Side-chain choices in a nanobody against a DUF4258 protein

The target is a small DUF4258 domain-containing protein from Acetobacterium. Its binding site combines a helical stretch bearing positive charges, a largely hydrophobic surface of strands, and loops that present aromatic side chains. Every structure and binding effect described here is computed, and none has been measured.

Target sequence: MKIEDLRGLYEKDVVFFTQHVIERCKQRNIRPKHIRIAVMSGSIIEDYPDDFLTPSCLILGYIAPDTPLHIVIASNGESAKIVTAYYPDPDKWMSDMKTRKEFEQ

Starting nanobody: QVQLQESGGGLVQAGGSLRLSCAASGYIDDALVGGWYRQAPGKEREFVAAISLEGSTNYADSVKGRFTISRDNAKNTVYLQMNSLKPEDTAVYYCAALITTRTNVGLYWGQGTQVTVSS

Co-folded model of the target and the binder:
């Protein structure tokens, strides 16, 4: 999945939220505009198995210079769905916010 | 910390049925997708079935019509009902789940449960 394709879907106004995602974003103080900012300026940092899911990925973007946002987005190439969004935990992610810290034992 | 635990494997005669369970424990906001892979001796791990949080399902062609995946969101548990089992279904079955917390997402794997189908 390429970030340019996802940005194209935003330009076509075919990026959707489920009711579940709307509730989670509300709880986390993440507005739809924050998600758009992160996708339009961010990068794909992980891809997930496409036999397991509709093709989906994890995106890192910054909504302010010190404020990273992680977004899981799925797409069939014609439209996209925001699956979740959250502010990443520095205890789980390295300072670049795209490299996972080692598993706890 | 998040952990996945499979159960329900065992020995069964061809034509029989088994039901696998995969329970997620730890602090979890959502299991976005849950599903199953399997690995037979000498073969690569292959996809079996998956179910999304909203209930959309996907199946490998080799199991369509025989296996049914379902989930109980209140229990954070995914089930695989395996009917009309064949010797070629013999494998270690691994649960996999894409799980979120408020601040993280991860793809998690169980330890595996053996399914053996005798002729």
């Amino acid at each position: 999945m390429k970030i340019e394709d996802l940005r194209g879907l935003y330009e076509k106004d075919v990026v959707f939220f489920t009711q579940h995602v709307i509730e989670r974003c509300k709880q986390r103080n993440i507005r739809p505009k924050h998600i758009r900012i992160a996708v339009m300026s961010g990068s794909i940092i992980e891809d997930y198995p496409d036999d397991f899911l509709t093709p989906s990925c994890l995106i890192l973007g910054y909504i302010a210079p010190d404020t990273p946002l992680h977004i899981v987005i799925a797409s069939n190439g014609e439209s996209a769905k925001i699956v979740t969004a959250y502010y990443p935990d520095p205890d789980k992610w390295m300072s670049d916010m795209k490299t996972r810290k080692e598993f706890e034992q | 910390q998040v952990q996945l635990q499979e159960s329900g494997g065992g020995l069964v005669q061809a034509g029989g049925s088994l039901r696998l369970s995969c329970a997620a424990s730890g602090y979890i906001d959502d299991a976005l997708v849950g599903g199953w892979y399997r690995q037979a001796p000498g073969k690569e791990r292959e996809f079996v079935a998956a179910i999304s949080l909203e209930g959309s399902t996907n199946y490998a062609d080799s199991v369509k019509g025989r296996f049914t995946i379902s989930r109980d969101n209140a229990k954070n548990t995914v089930y695989l009902q395996m009917n009309s089992l064949k010797p070629e279904d013999t494998a270690v079955y691994y649960c996999a789940a894409l799980i979120t917390t408020r601040t993280n997402v991860g793809l998690y794997w169980g330890q595996g449960t053996q399914v053996t189908v005798s002729s």

Residues are numbered sequentially along each chain, without an antibody numbering scheme. In the starting model, the nanobody's first binding loop, CDR1, pairs Asp29 and Asp30 with target Arg28 and Arg24, respectively. Residues from the framework and all three loops surround target Phe52, while CDR3 reaches target Tyr86, Asp89 and Trp93. All mutations are in the binder. Each mutant is built on and compared with the reference, the best design so far.

1. The predicted effect of Gly34Ala/Gly35Asp/Asn104Arg on binding, judged against the starting design, is a large reduction. Both glycines originally graze target Phe52, while Asn104 rests on target Lys92 and hydrogen-bonds to target Trp93. The mutant cannot be placed reliably, so its contacts are unknown. Added bulk and charge near the phenylalanine may be unwelcome, but no single mutation can be blamed. The starting design remains the reference.

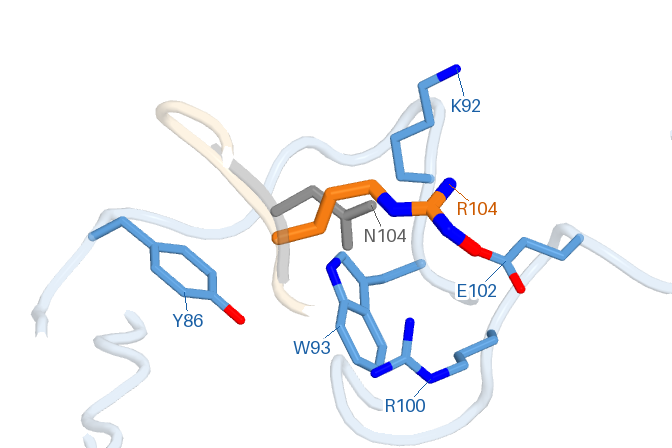
Asn104Arg is shown with the old side chain in gray, the new one in orange, and target residues including Lys92, Trp93 and Arg100 in blue. Each close-up shows one of several predicted models, with close polar atoms joined by dashes; the text goes by what most predictions agree on, which may be fewer bonds.

2. Ala31Val/Ser52Asn/Arg102Ala renders the nanobody a more potent binder in the prediction. Asn52 leans on target Leu53, where serine had no stable partner. Position 31 still makes no lasting contact, and position 102 still only skims the target. Elsewhere, binder Glu54 gains a salt bridge to target Lys81, and the backbone of binder Thr101 hydrogen-bonds to target Arg28, so the benefit may be partly indirect. All three mutations carry forward.

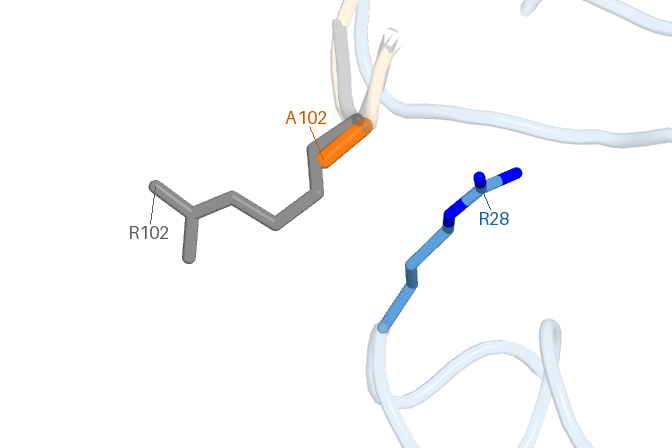
Arg102Ala is shown beside target Arg28.

3. Asn52Tyr/Leu98His/Leu107Phe appears to impair predicted binding severely. Tyr52 keeps the contact with target Leu53 and adds packing on target Phe52 and a hydrogen bond to its backbone. His98 retains target Tyr48 and also reaches target Leu53. However, Phe107 loses leucine's contact with target Pro49, and binder Asn58 loses its hydrogen bond to the backbone of target Asp51. The new rings may crowd this loop. The reference stands.

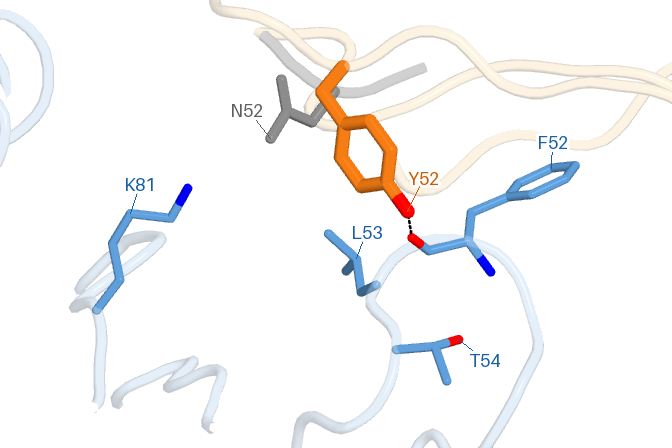
Asn52Tyr is shown with target Phe52, Leu53, Thr54 and Lys81.

4. Applied to the reference, Asp30Trp/Val105Leu is predicted to disfavor binding strongly. In CDR1, Asp30 hydrogen-bonds to target His20 and forms a salt bridge with target Arg24. Tryptophan covers both residues but supplies neither polar bond, a plausible cost on a positively charged surface. In CDR3, Leu105 keeps valine's backbone hydrogen bonds while trading target Val72 for target Tyr48. Binder Tyr37 also loses its hydrogen bond to target Asp51. Neither mutation is kept.

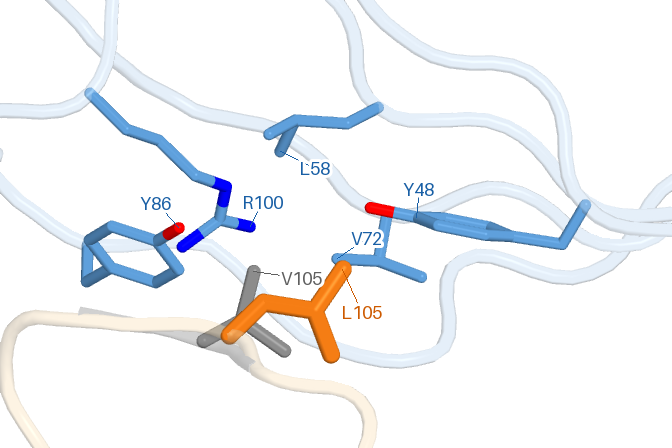
Val105Leu is shown among target Tyr48, Leu58, Val72, Tyr86 and Arg100.

5. The computed effect of Thr100Asp/Asn104Tyr on binding is an improvement over the reference. Where Thr100 only brushes the surface, Asp100 forms a salt bridge with target Arg28 and a hydrogen bond to target Thr84. Tyr104 gives up asparagine's hydrogen bond to target Trp93, but lies against target Lys92 and Trp93 and hydrogen-bonds to target Arg100. Charge pairing and aromatic packing could both contribute. This pair of CDR3 mutations joins the reference.

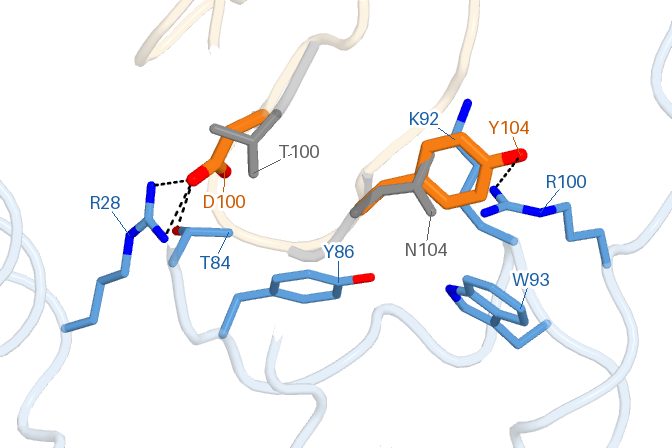
Thr100Asp and Asn104Tyr are shown with target Arg28, Thr84, Lys92, Trp93 and Arg100.

6. Asp100Tyr/Thr103Ile/Tyr104Thr is expected to make the nanobody a far less potent binder. Tyr100 touches target Arg28 and Tyr86 without aspartate's salt bridge or hydrogen bond. Ile103 loses threonine's backbone pairing with target Asp89, and Thr104 hydrogen-bonds to target Trp93 instead of packing against it. Binder Asp29 also loses its salt bridge to target Arg28, so stripping that arginine of acidic partners may matter. The mutant is set aside.

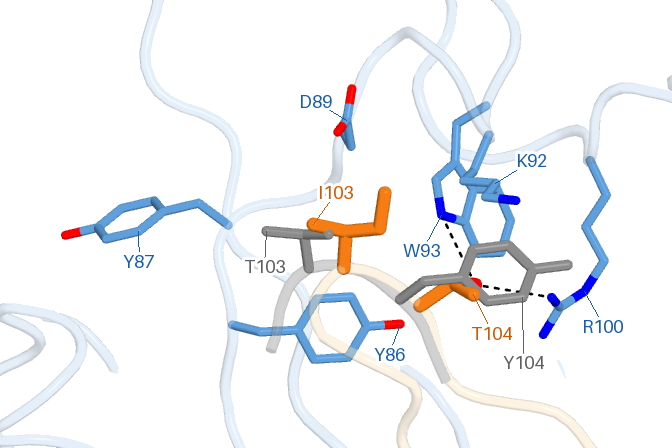
Thr103Ile and Tyr104Thr are shown near target Asp89, Lys92, Trp93 and Arg100.

7. Gly34Leu/Asp100Tyr appears, in the model, to impair binding greatly. Leu34, in CDR1, engages target Phe52 no more than glycine does. Tyr100 settles against target Val83 and Thr84, forfeiting the salt bridge to target Arg28 and the hydrogen bond to target Thr84. Binder Asp29, Asp30 and Leu32 all lose some packing, which suggests that CDR1 is disturbed as well. The reference is unchanged.

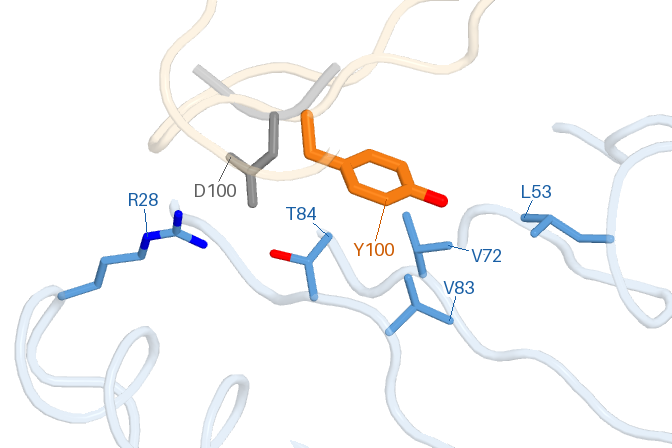
Asp100Tyr is shown with target Arg28, Val83 and Thr84.

8. Introduced into the reference, Glu54Trp/Ala102Trp/Tyr108His disfavors predicted binding. In CDR2, Glu54 rests on target Thr18; tryptophan adds a hydrogen bond there and spreads onto target Lys81 and Val83. Trp102 lies against target Gln27 and Arg28, where alanine made little contact, and position 108 has no stable partner either way. The added contacts do not explain the decline, and the mutations are dropped.

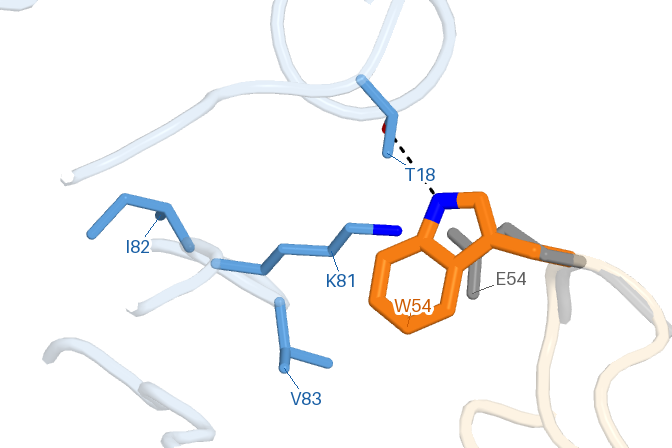
Glu54Trp is shown beside target Thr18, Lys81, Ile82 and Val83.

9. Judged against the reference, the modelled effect of Leu53Thr/Ala96Phe/Tyr104Ile is a reduction in binding. Thr53 preserves leucine's contact with target His20. Ile104 retains packing but lacks tyrosine's hydrogen bond to target Arg100. At the base of CDR3, Phe96 loses alanine's contact with target Phe52, and binder Tyr37 lets go of that ring too. A large side chain at 96 may fit poorly, though it is not tested alone. Nothing carries forward.

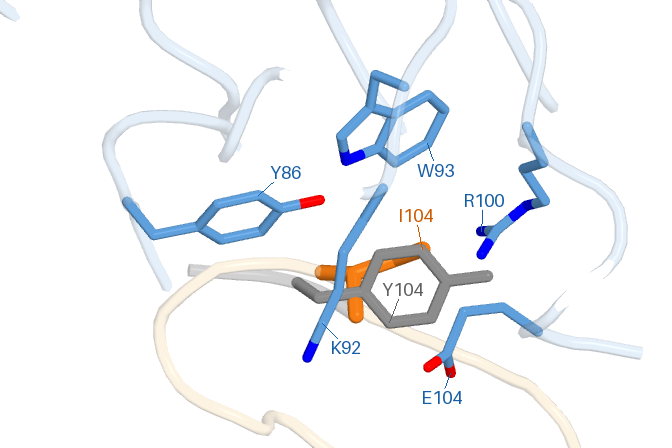
Tyr104Ile is shown with target Lys92, Trp93, Arg100 and Glu104.

10. Leu32Trp/Gly34Phe leaves the nanobody much less potent in predicted binding. Trp32 keeps leucine's contacts with target Val83 and Thr84 and extends to target His20 and Val21. Phe34, like glycine, scarcely meets target Phe52, while framework Phe47 of the binder loses its contact with that residue. The bulk at 34 may strain the nanobody's own packing without adding to the interface. The reference stays.

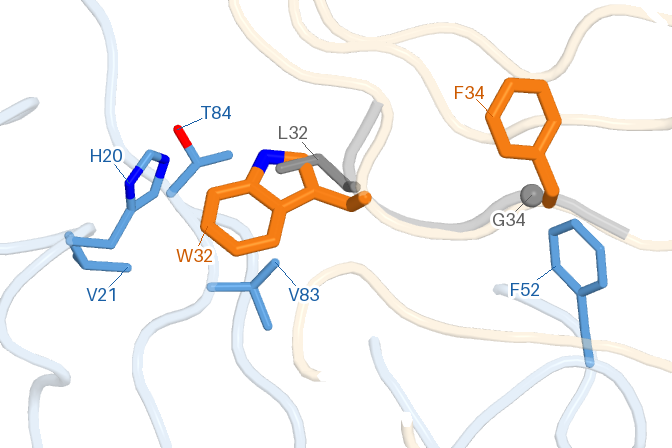
Leu32Trp and Gly34Phe are shown with target His20, Val21, Phe52, Val83 and Thr84.

11. Asp29Glu/Tyr108Asn appears to have essentially no effect on computed binding. Glu29 preserves aspartate's salt bridge to target Arg28 and backbone hydrogen bond to target Arg24, and replaces packing on the latter with a salt bridge. Position 108 stays out of steady contact. Either acid seems suited to these arginines, and the reference is retained.

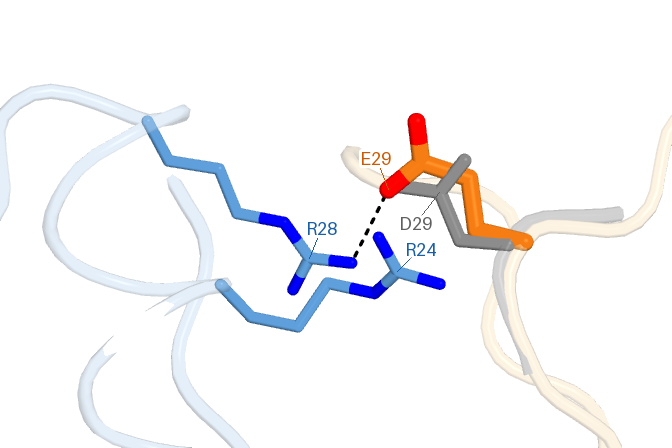
Asp29Glu is shown with target Arg24 and Arg28.

12. Applied to the reference, Ala96Thr/Tyr108Asn is predicted to be binding-neutral. Thr96 sits against target Phe52 just as alanine does, suggesting room for a slightly larger side chain. Neither tyrosine nor asparagine at 108 makes a lasting contact. The reference keeps Ala96 and Tyr108.

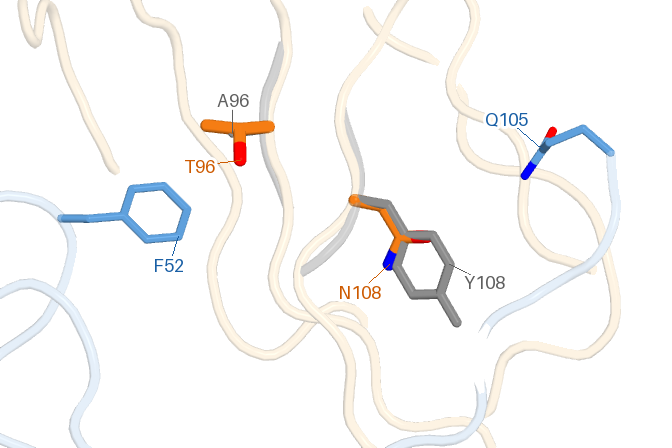
Ala96Thr and Tyr108Asn are shown with target Phe52 and Gln105.

13. The expected effect of Asp29Tyr/Val105Leu is a reduction in binding relative to the reference. Tyr29 lies along target Arg24 and Arg28 and hydrogen-bonds to target Gln27, but aspartate's salt bridge and backbone hydrogen bond are gone. Leu105 keeps valine's contacts and adds target Tyr48 and Leu58. The lost charge pairing may outweigh that packing, or leucine may itself fit less well. Neither is adopted.

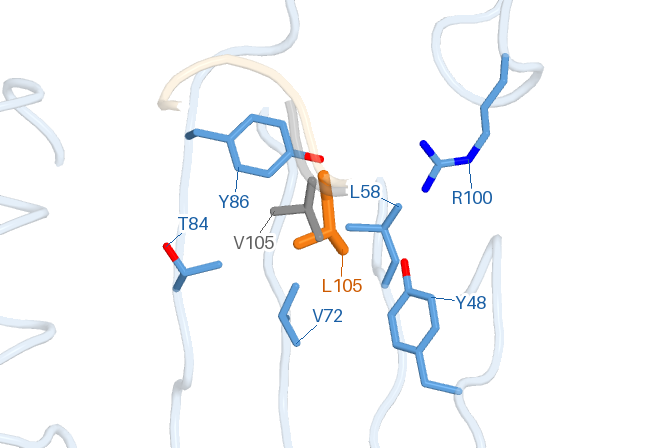
Val105Leu is shown among target Tyr48, Leu58, Val72, Thr84 and Tyr86.

14. Asp29Gly/Tyr104Pro renders the nanobody a less potent binder in the model. Gly29 loses aspartate's hold on target Arg24 and Arg28. Pro104 still touches target Lys92 and Trp93 but lacks the hydrogen bond to target Arg100. Next door, the backbone of binder Thr103 switches partners from target Asp89 to target Trp93, perhaps because proline reshapes the loop. Either mutation could be costly, and both are discarded.

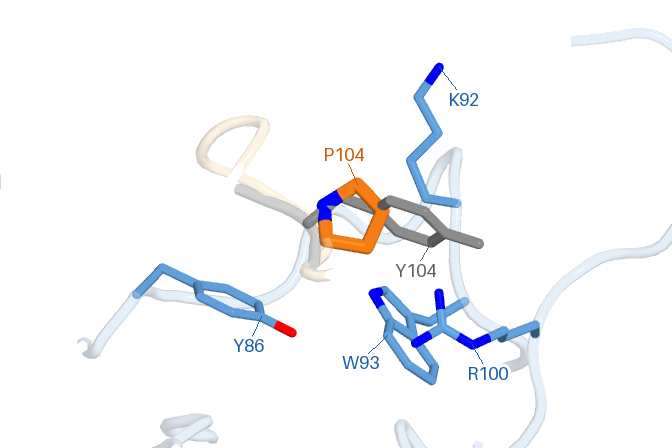
Tyr104Pro is shown near target Tyr86, Lys92, Trp93 and Arg100.

15. Ala97Leu/Tyr104Ile appears to leave predicted binding about the same. Position 97 only grazes target Phe52 before and after. Ile104 loses tyrosine's hydrogen bond but packs against target Lys92, Trp93 and Arg100, while binder Thr103 gains a backbone hydrogen bond to target Trp93. The tyrosine hydroxyl thus seems dispensable, which points toward the other mutations as the trouble in mutant 9. The reference holds.

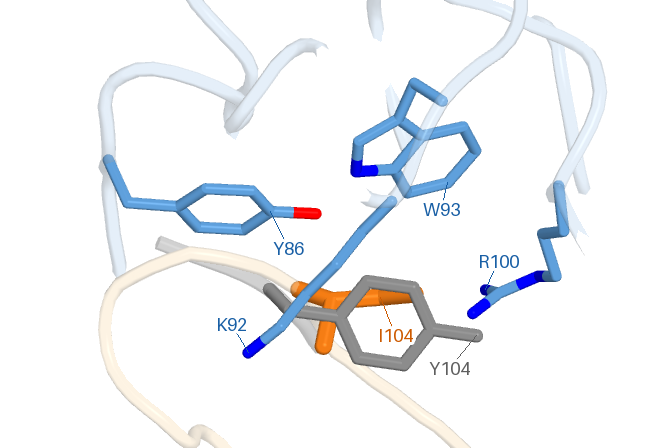
Tyr104Ile is shown beside target Tyr86, Lys92, Trp93 and Arg100.

16. Added to the reference, Leu98Tyr/Ala102Arg is predicted to favor binding. In CDR3, Leu98 contacts target Tyr48; tyrosine keeps that contact, extends over target Asp51 and Phe52, and hydrogen-bonds to the aspartate. Arg102 restores the starting residue and puts a positive charge near target Arg28. Since that should be repulsive, Tyr98 is the likelier source of the gain, although neither mutation is tested alone. Both enter the reference.

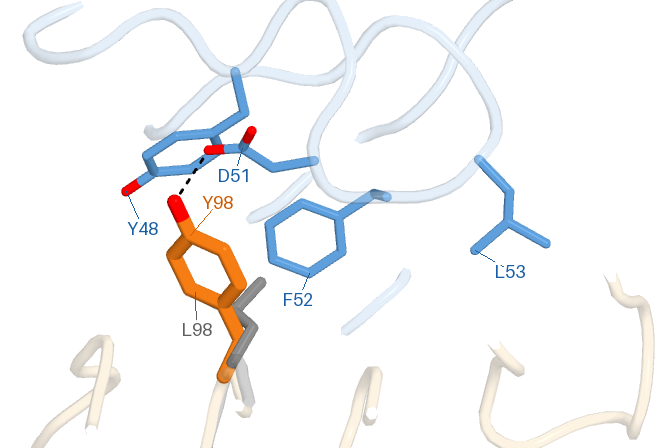
Leu98Tyr is shown with target Tyr48, Asp51, Phe52 and Leu53.

17. The computed effect of Leu53His/Glu54Tyr/Asp100His on binding is a large reduction from the reference. Beforehand, binder Leu53 rests on target His20, while binder Glu54 and Asp100 form salt bridges with target Lys81 and Arg28, respectively. The mutant yields no trustworthy bound structure, so new contacts cannot be described. Removing both acids is a plausible cause, and the mutations are not kept.

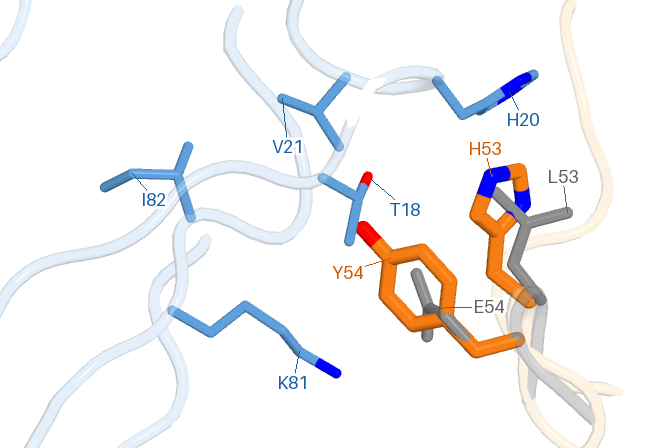
Leu53His and Glu54Tyr, laid onto the reference's pose, are shown with target Thr18, His20 and Lys81.

The best design overall is mutant 16, whose predicted binding is far better than the start's and whose interface is confidently modelled. It differs from the start by Ala31Val/Ser52Asn/Leu98Tyr/Thr100Asp/Asn104Tyr.

Final nanobody: QVQLQESGGGLVQAGGSLRLSCAASGYIDDVLVGGWYRQAPGKEREFVAAINLEGSTNYADSVKGRFTISRDNAKNTVYLQMNSLKPEDTAVYYCAAYIDTRTYVGLYWGQGTQVTVSS

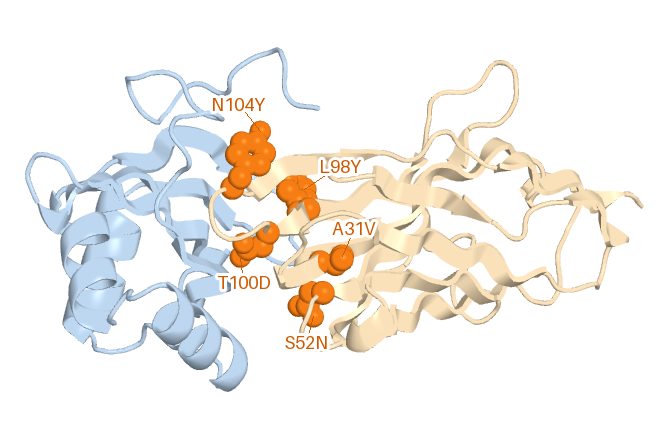
The whole final complex shows the target in pale blue and the binder in pale orange, with side chains that differ from the start as orange spheres.

Against this target, the predictions favor acids facing the basic residues: aspartate or glutamate at binder position 29 and aspartate at 100 for target Arg28, Asp30 for target Arg24, and Glu54 for target Lys81. Every mutant that removes one of these charges fares worse, though always alongside other mutations.

They also favor hydrophobic packing around those charge pairs. Binder Leu32 and Val33 meet target Phe52, binder Leu53 covers target His20, and tyrosine at binder position 98 offers both a ring for packing and a hydrogen bond to target Asp51. Binder position 104 suits tyrosine, and apparently isoleucine, against target Lys92 and Trp93. On either side of it, Thr103 and Val105 hold CDR3 to the target through backbone hydrogen bonds.

Finally, the predictions favor keeping glycine at binder position 34, a small residue at 96 and valine at 105. They argue against trading an acid for a bulky aromatic, even where the larger side chain touches more of the target.